The site on this DUF2470 domain-containing protein, from an Acidobacteriota bacterium, posed a mixed chemical problem. Valines, prolines and an isoleucine formed a nonpolar surface across strands and loops, with glutamates and arginines close by. A binder had to cover the greasy part while accommodating charges of both signs.

Target sequence: MTDFEDRIRRMAREAMVELGRDGVEIADVVEPPGADYCVISFTDENVRPIEIPKPLGAGESQELDEIRRALQYRFGT

Starting binder, a 117-residue nanobody: QVQLQESGGGLVQAGGSLRLSCAASGSTLSDYNVGWYRQAPGKQRELVAVIMRGITFYADSVKGRFTISRDNAKNTVYLQMDSLRPEDTAVYYCNAYRDGYYGEDYWGQGTQVTVSS

Structure prediction before any mutation:
């Protein structure tokens, strides 16, 4: 697991806790080669994977904002 | 708007194979993540496989037996099901989705797969 993947996993776990969805466990973070996104998969096989956009040149603050936003749209009430 | 139509279901003996198709109209399916789900009577709908840009995901129960693929020229996604077992018996549904502010979620009507011993 790369430093990027570790960072994304930690941010996503924190975002899921903020959403009250800490029961939805993250299985994997995948960064396809050359992609402008990463993919988060979940240990519950019935929860489909999600693409997280990552604009070129994005910093860690922007990554966190994208993760929160994407997870909010998927899991928010 | 995307409209999805599944086909290719039927009755097959255990150990046999089927190929399911999910054909789309109204939009280009390559812009979407596409999943196959299944639901047996009295059970919860479960995710079987997902094809995304450059990556695929499979439920553990079907790994090595099922293959999801995409034919962009035909605007169609396939589920090749090999080594079928009676527990694969279910209605199979195609789902096209994408997340984000303009998130979309479309479902087909389903196709029945019955695996006899």
């Amino acid at each position: 697991m790369t430093d990027f993947e570790d960072r994304i996993r930690r941010m996503a776990r924190e975002a899921m806790v903020e959403l009250g969805r800490d029961g939805v466990e993250i299985a994997d973070v995948v960064e396809p080669p050359g992609a402008d996104y990463c993919v988060i998969s979940f240990t519950d096989e019935n929860v489909r994977p999600i693409e997280i956009p990552k604009p070129l040149g994005a910093g860690e603050s922007q990554e966190l904002d994208e993760i929160r936003r994407a997870l909010q749209y998927r899991f928010g009430t | 708007q995307v409209q999805l139509q599944e086909s290719g279901g039927g009755l097959v003996q255990a150990g046999g194979s089927l190929r399911l198709s999910c054909a789309a109209s109204g939009s280009t399916l390559s812009d979407y993540n596409v999943g196959w789900y299944r639901q047996a009577p009295g059970k919860q709908r479960e995710l079987v496989a997902v094809i995304m840009r450059g990556i695929t995901f499979y439920a553990d129960s079907v790994k090595g037996r099922f293959t999801i693929s995409r034919d962009n020229a035909k605007n169609t996604v396939y589920l090749q099901m090999d080594s079928l077992r009676p527990e694969d018996t279910a209605v199979y549904y195609c789902n096209a989705y994408r997340d984000g502010y303009y998130g979309e979620d479309y479902w087909g009507q389903g196709t029945q797969v019955t695996v006899s011993s």

All structures and effects on binding described here came from computation, not experiment. Numbering runs sequentially along each chain, without an antibody scheme, and residues belong to the binder unless marked as the target's.

In the starting model, CDR2 laid Val50, Met52, Ile55 and Phe57 across target Val30, Val39 and Pro49, while Arg53 paired with target Glu51. In CDR3, Asn95, Tyr97 and Asp105 gathered around target Arg48, and Asp99 and Tyr101 reached a target helix. Each mutant was made from, and compared with, the best design up to that point, called the template.

## Mutant 1: F57I/D99S

F57I/D99S greatly reduced predicted binding. Phe57 had covered target Val39, Ser41 and Pro49, while Asp99 had rested against target Ile50 and formed a salt bridge with target Arg74. The mutant could not be placed reliably, so its contacts were unknown. Losing either the flat ring or the negative charge could have been responsible.

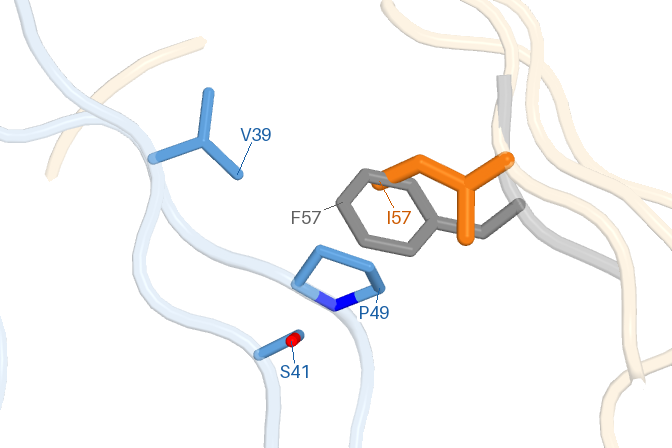
F57I is shown beside target Val39, Ser41 and Pro49, with the old side chain gray, the new one orange and target residues blue. Each close-up shows one of several predicted models, with close polar atoms joined by dashes; some don't hold up in repeat predictions, and the text doesn't count them.

## Mutant 2: I55L/A59H/D105G

With I55L/A59H/D105G, the modelled interaction became much weaker, and no dependable arrangement emerged. In the template, Ile55 lay against target Val30, Ala59 grazed target Glu45, and Asp105 formed a salt bridge with target Arg48. Glycine cannot supply that charge pairing, which made D105G a plausible cause, although the two CDR2 changes may also have contributed.

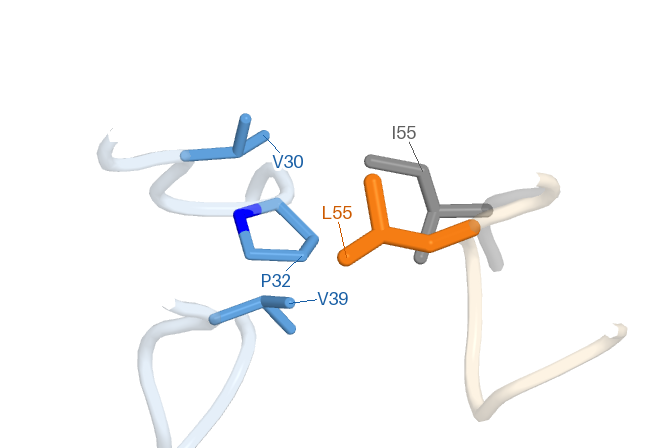
I55L is shown near target Val30, Pro32 and Val39, with the mutant overlaid on the template's pose.

## Mutant 3: F57L/D99T/G100N

F57L/D99T/G100N was a far poorer predicted binder, with no trustworthy position on the target. Leucine kept position 57 hydrophobic but lacked the ring that had covered target Val39 and Pro49. Threonine removed the charge facing target Arg74, and asparagine added a side chain where Gly100 had skimmed target Tyr73. Their individual effects could not be separated.

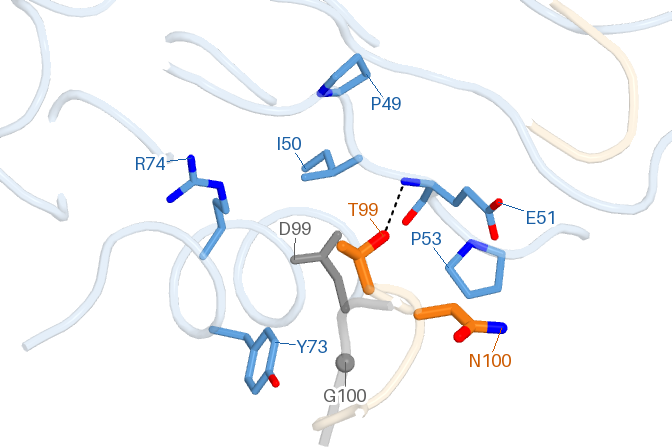
D99T/G100N is shown with target residues including Ile50, Tyr73 and Arg74.

## Mutant 4: Y97W/Y102D

The predicted effect of Y97W/Y102D was positive, and this mutant became the template. Tyr97 in CDR3 had leaned on target Arg48 and hydrogen-bonded to the backbone of target Pro49. Trp97 gave up that bond but stayed against the arginine, which the binder's framework Tyr37 now contacted too.

A broad indole ring is a good partner for arginine's flat, positive group, so better enclosure of that group was a reasonable explanation. Position 102 had no consistent target contact before or after, but an indirect contribution from the new aspartate remained possible.

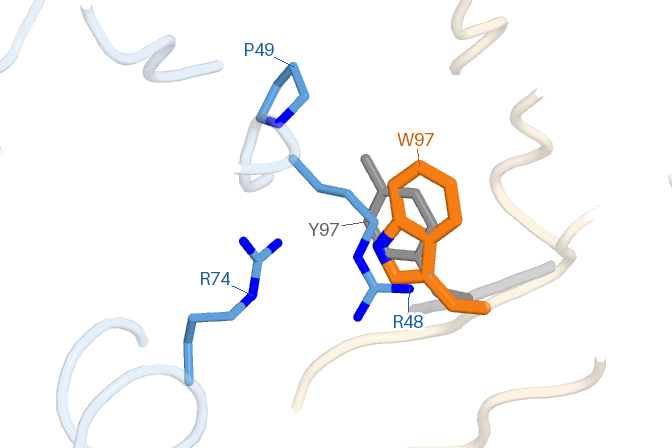
Y97W is shown with target Arg48, Pro49 and Arg74.

## Mutant 5: F57H/N95S

Predicted binding was reduced by F57H/N95S. His57 kept the contact with target Pro49 but lost target Val39 and Ser41, and Ser95 only brushed target Arg48, to which Asn95 had hydrogen-bonded. Binder Tyr37 also left that arginine, Ile55 shifted from target Val30 to Val39, and Asp99 gained a hydrogen bond to the backbone of target Glu51. The new contacts apparently did not make up for thinner coverage of the nonpolar patch and the arginine.

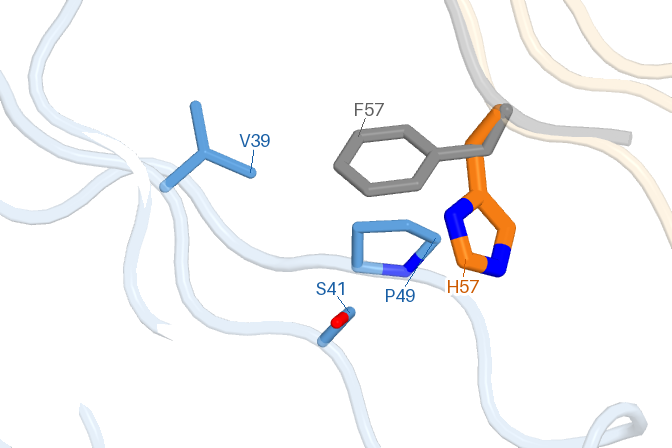
F57H is shown beside target Val39, Ser41 and Pro49.

## Mutant 6: N33Y

The single change N33Y made the modelled interaction much weaker. Asn33 in CDR1 had made only marginal contact with target Glu51, yet with tyrosine there the complex could not be modelled with confidence. The large ring may have crowded the target or neighbouring binder loops. Light contact did not necessarily mean spare room.

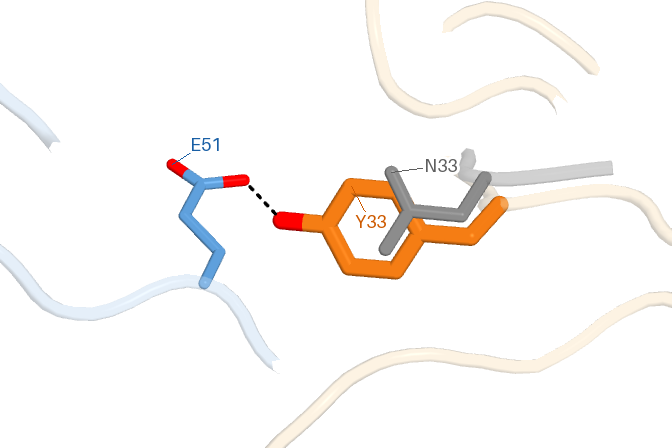
N33Y is shown next to target Glu51.

## Mutant 7: G54A

G54A gave a better predicted binder and was carried forward. Gly54 in CDR2 had only grazed target Tyr37, whereas alanine lightly touched target Val30, Pro32, Tyr37 and Val39. Ile55 gained contacts with target Val39 and Pro49, and Leu47 with target Glu45. In exchange, Arg53 lost its backbone hydrogen bond to target Tyr37, Phe57 left target Val39, and binder Tyr37 left target Arg48. The added methyl group probably helped by filling a little nonpolar space or restricting the loop's flexibility.

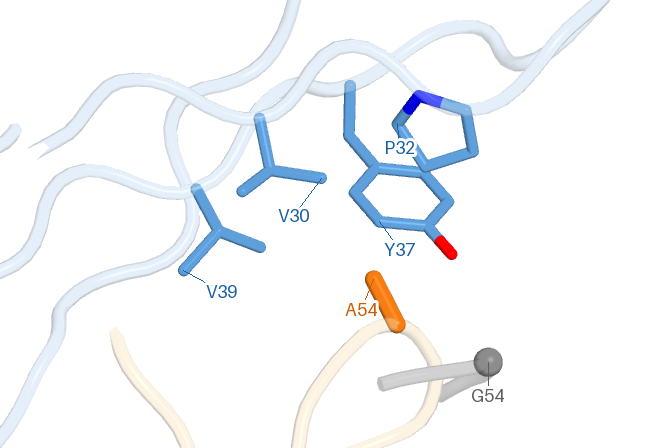
G54A is shown among target Val30, Pro32, Tyr37 and Val39.

## Mutant 8: R53K/A54V/G100L

R53K/A54V/G100L had a strongly negative predicted effect. Although still positive, Lys53 did not keep the salt bridge to target Glu51 and scarcely reached target Tyr37. Val54 settled against target Pro32, Leu100 against target Pro53, and Phe57 against target Pro49. However, Leu47, Ile55 and Tyr101 lost their respective contacts with target Glu45, Pro49 and Tyr73, and Asp99 came close to the like-charged target Glu51. Poorer charge pairing and lost contacts may have outweighed the new packing.

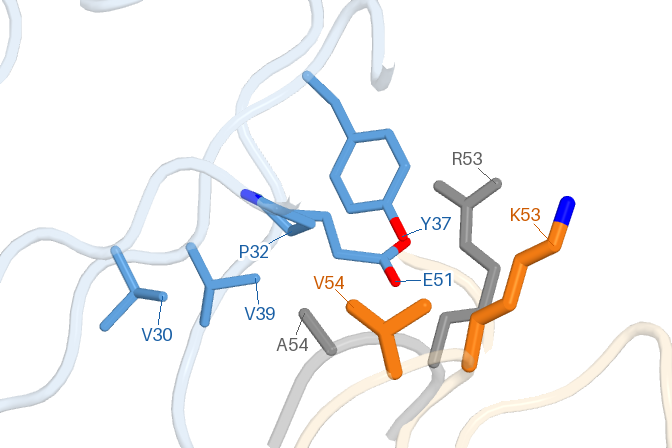
R53K/A54V is shown with target residues including Pro32, Tyr37 and Glu51.

## Mutant 9: A54G/D99T/Y101K

Predicted binding fell sharply with A54G/D99T/Y101K, and the binder's placement became uncertain. The first change undid the favourable alanine. The second replaced an aspartate that had paired with target Arg74 and hydrogen-bonded to the backbone of target Glu51. The third exchanged the ring lying against target Tyr73 for a positive side chain, probably a poor match for a helix carrying an arginine.

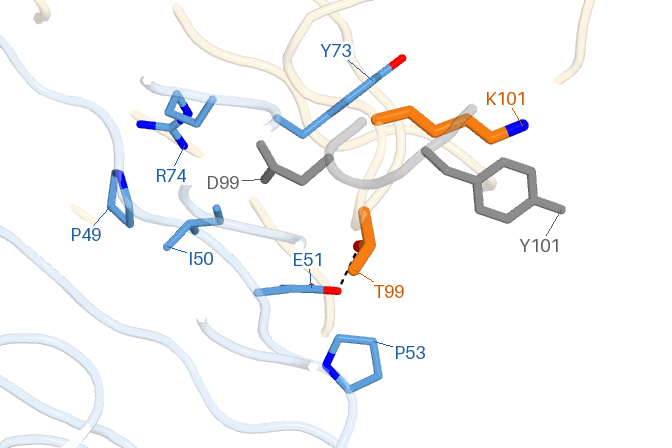
D99T/Y101K is shown with target residues including Ile50, Glu51, Tyr73 and Arg74.

## Mutant 10: I55V/T56S/G103A

I55V/T56S/G103A improved predicted binding and became the template. Ile55 had spanned target Val30, Val39 and Pro49, while the shorter valine kept only target Val39. Around it, Ala54 settled onto target Pro32, Phe57 regained target Val39, and binder Tyr37 returned to target Arg48, although Leu47 and Phe57 moved off target Glu45.

Trimming position 55 may have let its neighbours seat better. Positions 56 and 103 made no consistent target contact in either form, but could have influenced loop shape, so the credit belonged to the set.

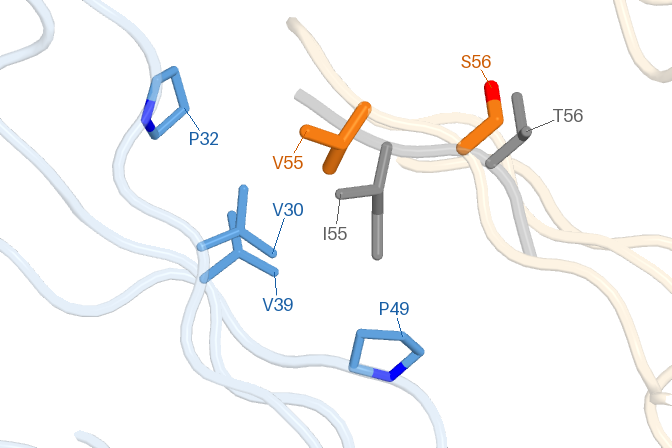
I55V/T56S is shown near target Val30, Pro32, Val39 and Pro49.

## Mutant 11: D99K/Y101M

D99K/Y101M produced a much poorer predicted binder, for which no reliable complex was obtained. Lysine put a positive charge where Asp99 had paired with target Arg74, potentially turning attraction into repulsion. Methionine also removed the aromatic ring next to target Tyr73, so the charge reversal could not take all the blame.

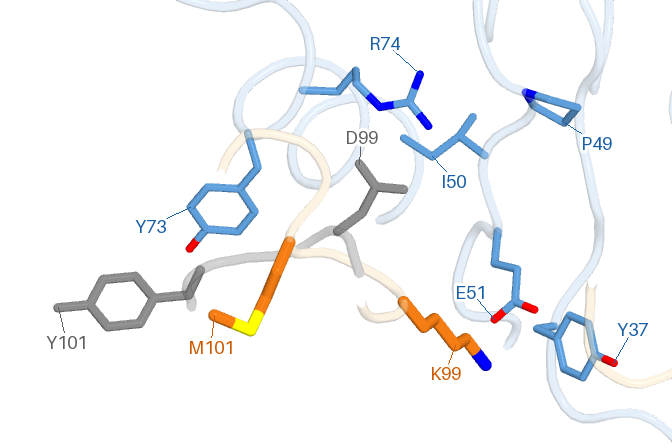
D99K/Y101M is shown near target Ile50, Tyr73 and Arg74, with the mutant overlaid on the template's pose.

## Mutant 12: M52R

On its own, M52R greatly reduced predicted binding. Met52 in CDR2 had sat centrally, touching target Val39, Pro49, Ile50 and Glu51. Arginine might in principle have paired with that glutamate, but the mutant had no convincing docked arrangement. The likely difficulty was burying a bulky, charged group on a largely nonpolar surface that suited flexible methionine.

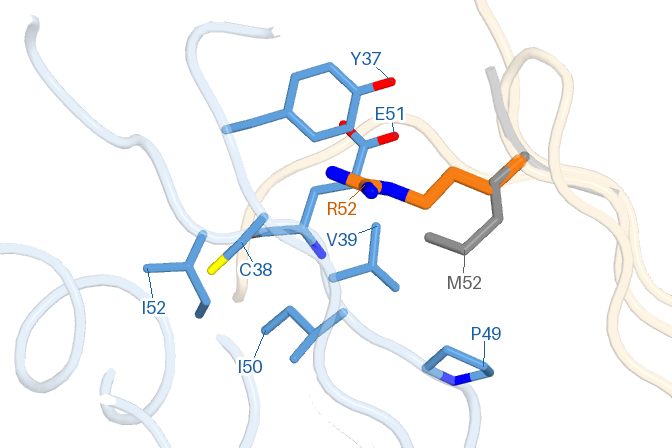
M52R is shown near target Val39, Pro49, Ile50 and Glu51, with the mutant overlaid on the template's pose.

## Mutant 13: D99G/G100T

The modelled interaction weakened greatly with D99G/G100T. Neither new residue held a consistent contact, so position 99 lost both target Ile50 and the salt bridge to target Arg74. Met52 also lost target Ile50, and binder Tyr37 lost target Arg48. Asp102 now formed salt bridges with both of those arginines, which suggested a rearranged CDR3 whose new charge pairs could not replace the original fit.

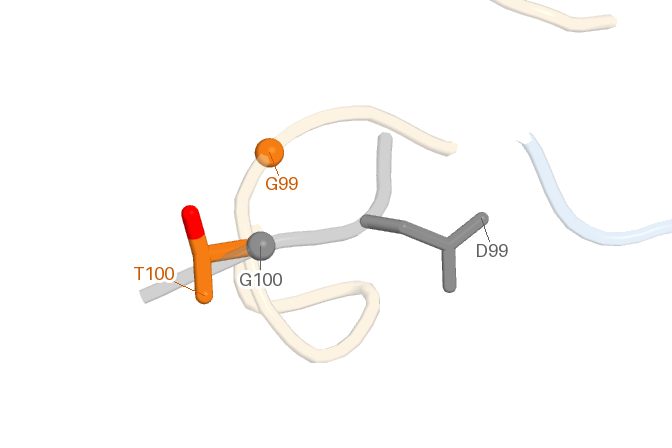
D99G/G100T is shown with the template overlaid on the mutant's pose and no target residue close enough to draw.

## Mutant 14: Y58F

Y58F left predicted binding essentially unchanged, and the template was kept. Tyrosine and phenylalanine at this CDR2 position both made only glancing contact with target Glu45. The hydroxyl group therefore seemed to contribute little to the interface.

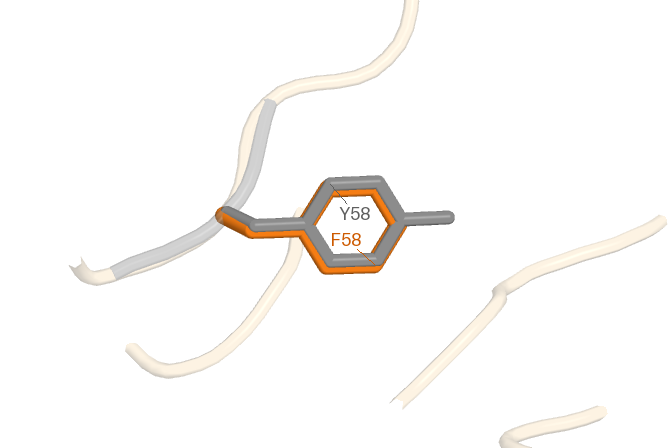
Y58F is shown with no target residue near enough to be drawn.

## Mutant 15: A59V/W97S

The predicted effect of A59V/W97S was strongly negative. Val59 made fuller contact with target Glu45 than alanine had, but Ser97 hardly reached target Arg48. That arginine also lost binder Tyr37 and its hydrogen bond from Asn95, while Val50 came off target Pro49. A new salt bridge from Asp99 to target Arg48 did not rescue the mutant, consistent with the arginine needing aromatic cover as well as an opposite charge.

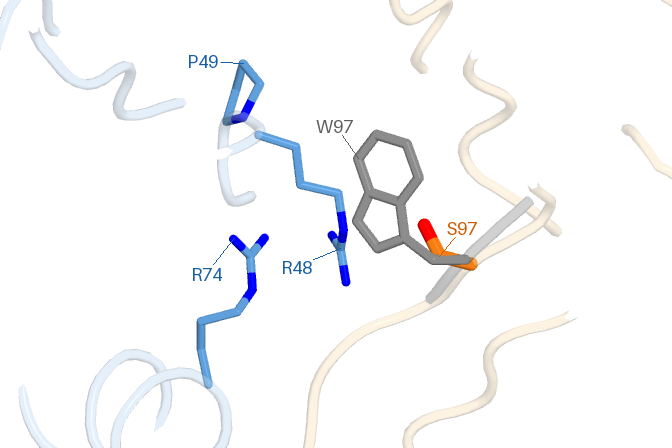
W97S is shown with target Arg48, Pro49 and Arg74.

## Mutant 16: N33V/F57T/N95P

N33V/F57T/N95P was a far poorer predicted binder whose position remained unresolved. Threonine offered much less surface than Phe57 had spread over target Val39, Ser41 and Pro49. Proline removed the side chain that hydrogen-bonded to target Arg48 and may have distorted the base of CDR3. Valine also replaced a polar residue near target Glu51, leaving several possible causes.

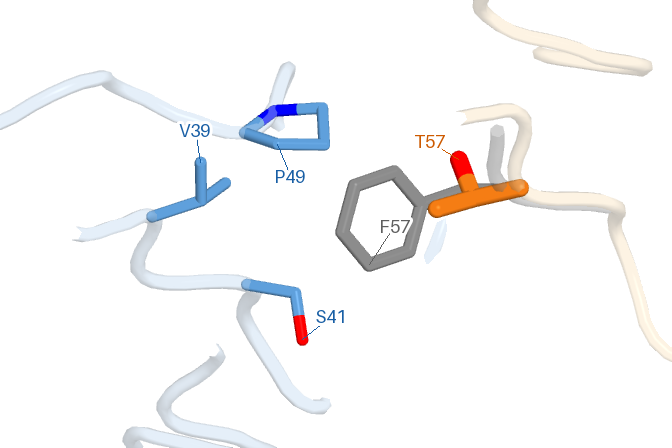
F57T is shown near target Val39, Ser41 and Pro49, with the mutant overlaid on the template's pose.

## Mutant 17: R53Y/G100L

After R53Y/G100L, predicted binding was greatly reduced, and the model was too uncertain to assign new contacts. Arg53 had lain against target Tyr37 while pairing with target Glu51, and neutral tyrosine could not reproduce that salt bridge. Leucine at position 100 may also have hindered a backbone shape that glycine allowed near target Tyr73.

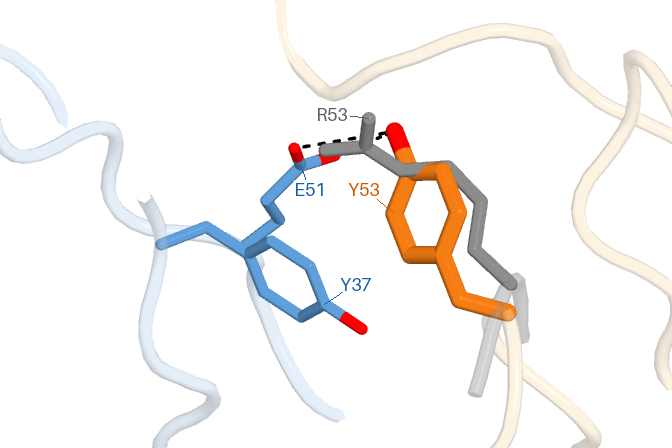
R53Y is shown beside target Tyr37 and Glu51.

## Mutant 18: R53L/Y101V

R53L/Y101V made the modelled interaction far weaker. Leu53 still touched target Tyr37 and Val101 still touched target Tyr73, but the salt bridge to target Glu51 was gone. Val55 also lost target Val39, while Leu47 gained target Glu45. Keeping hydrophobic contact with both target tyrosines was apparently insufficient without the charge at 53, the ring at 101, or both.

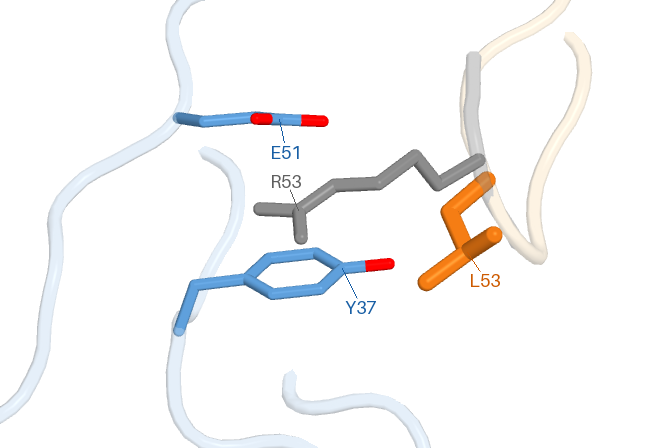
R53L is shown beside target Tyr37 and Glu51.

## Mutant 19: N95F/G100H/D105Y

N95F/G100H/D105Y had a large negative predicted effect and yielded no credible complex. Asn95 and Asp105 had given target Arg48 a hydrogen bond and a salt bridge, and both were replaced by bulky rings. Aromatic residues can suit arginine, but here they probably crowded it while removing its polar partners. Histidine added further bulk where Gly100 had skimmed target Tyr73.

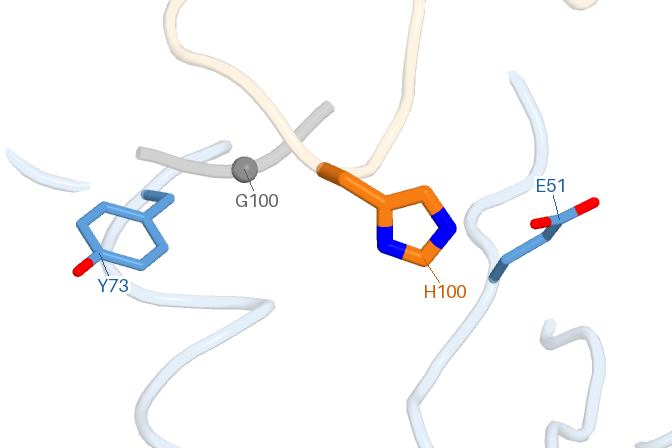
G100H is shown near target Glu51 and Tyr73, with the mutant overlaid on the template's pose.

## The resulting design and what the predictions favored

The best design overall was mutant 10, which carried G54A/I55V/T56S/Y97W/Y102D/G103A relative to the start. It was a far better predicted binder than the starting nanobody, and its interface was modelled with confidence.

Final sequence: QVQLQESGGGLVQAGGSLRLSCAASGSTLSDYNVGWYRQAPGKQRELVAVIMRAVSFYADSVKGRFTISRDNAKNTVYLQMDSLRPEDTAVYYCNAWRDGYDAEDYWGQGTQVTVSS

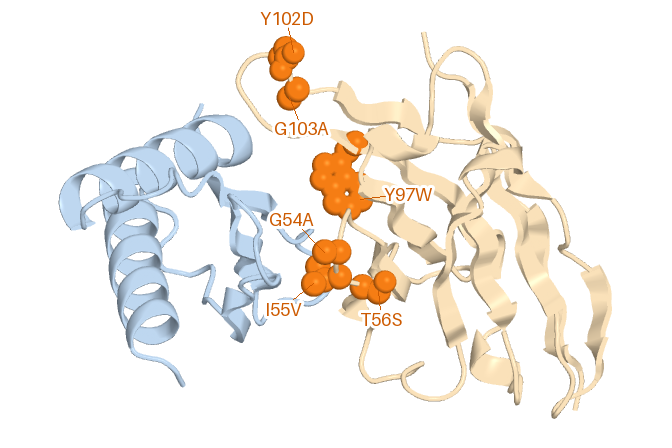
The whole final complex is shown with the target pale blue, the binder pale orange and the side chains that differ from the start as orange spheres.

Over target Val39 and Pro49, the predictions favored a closely fitted nonpolar CDR2 surface: Val50, flexible Met52 and aromatic Phe57, with compact Ala54 and Val55 alongside. Around target Arg48, they favored a mixture of aromatic cover from Trp97 and binder Tyr37, a hydrogen bond from Asn95, and negative charge from Asp105.

Two further salt bridges ran from Arg53 to target Glu51 and from Asp99 to target Arg74, with the Tyr101 ring resting against target Tyr73. Framework Leu47 and Asp60 added backbone hydrogen bonds to target Asn46 and Glu45, but were never varied.

The clearest things to avoid were arginine at 52 and tyrosine at 33, since each was tested alone. Every mutant that replaced Arg53, Phe57, Asn95, Trp97, Asp99, Gly100, Tyr101 or Asp105 was also a poorer predicted binder, though those changes always came in combinations. Overall, the predictions favored keeping the charge pairs and the nonpolar centre intact while making conservative adjustments in side-chain size around them.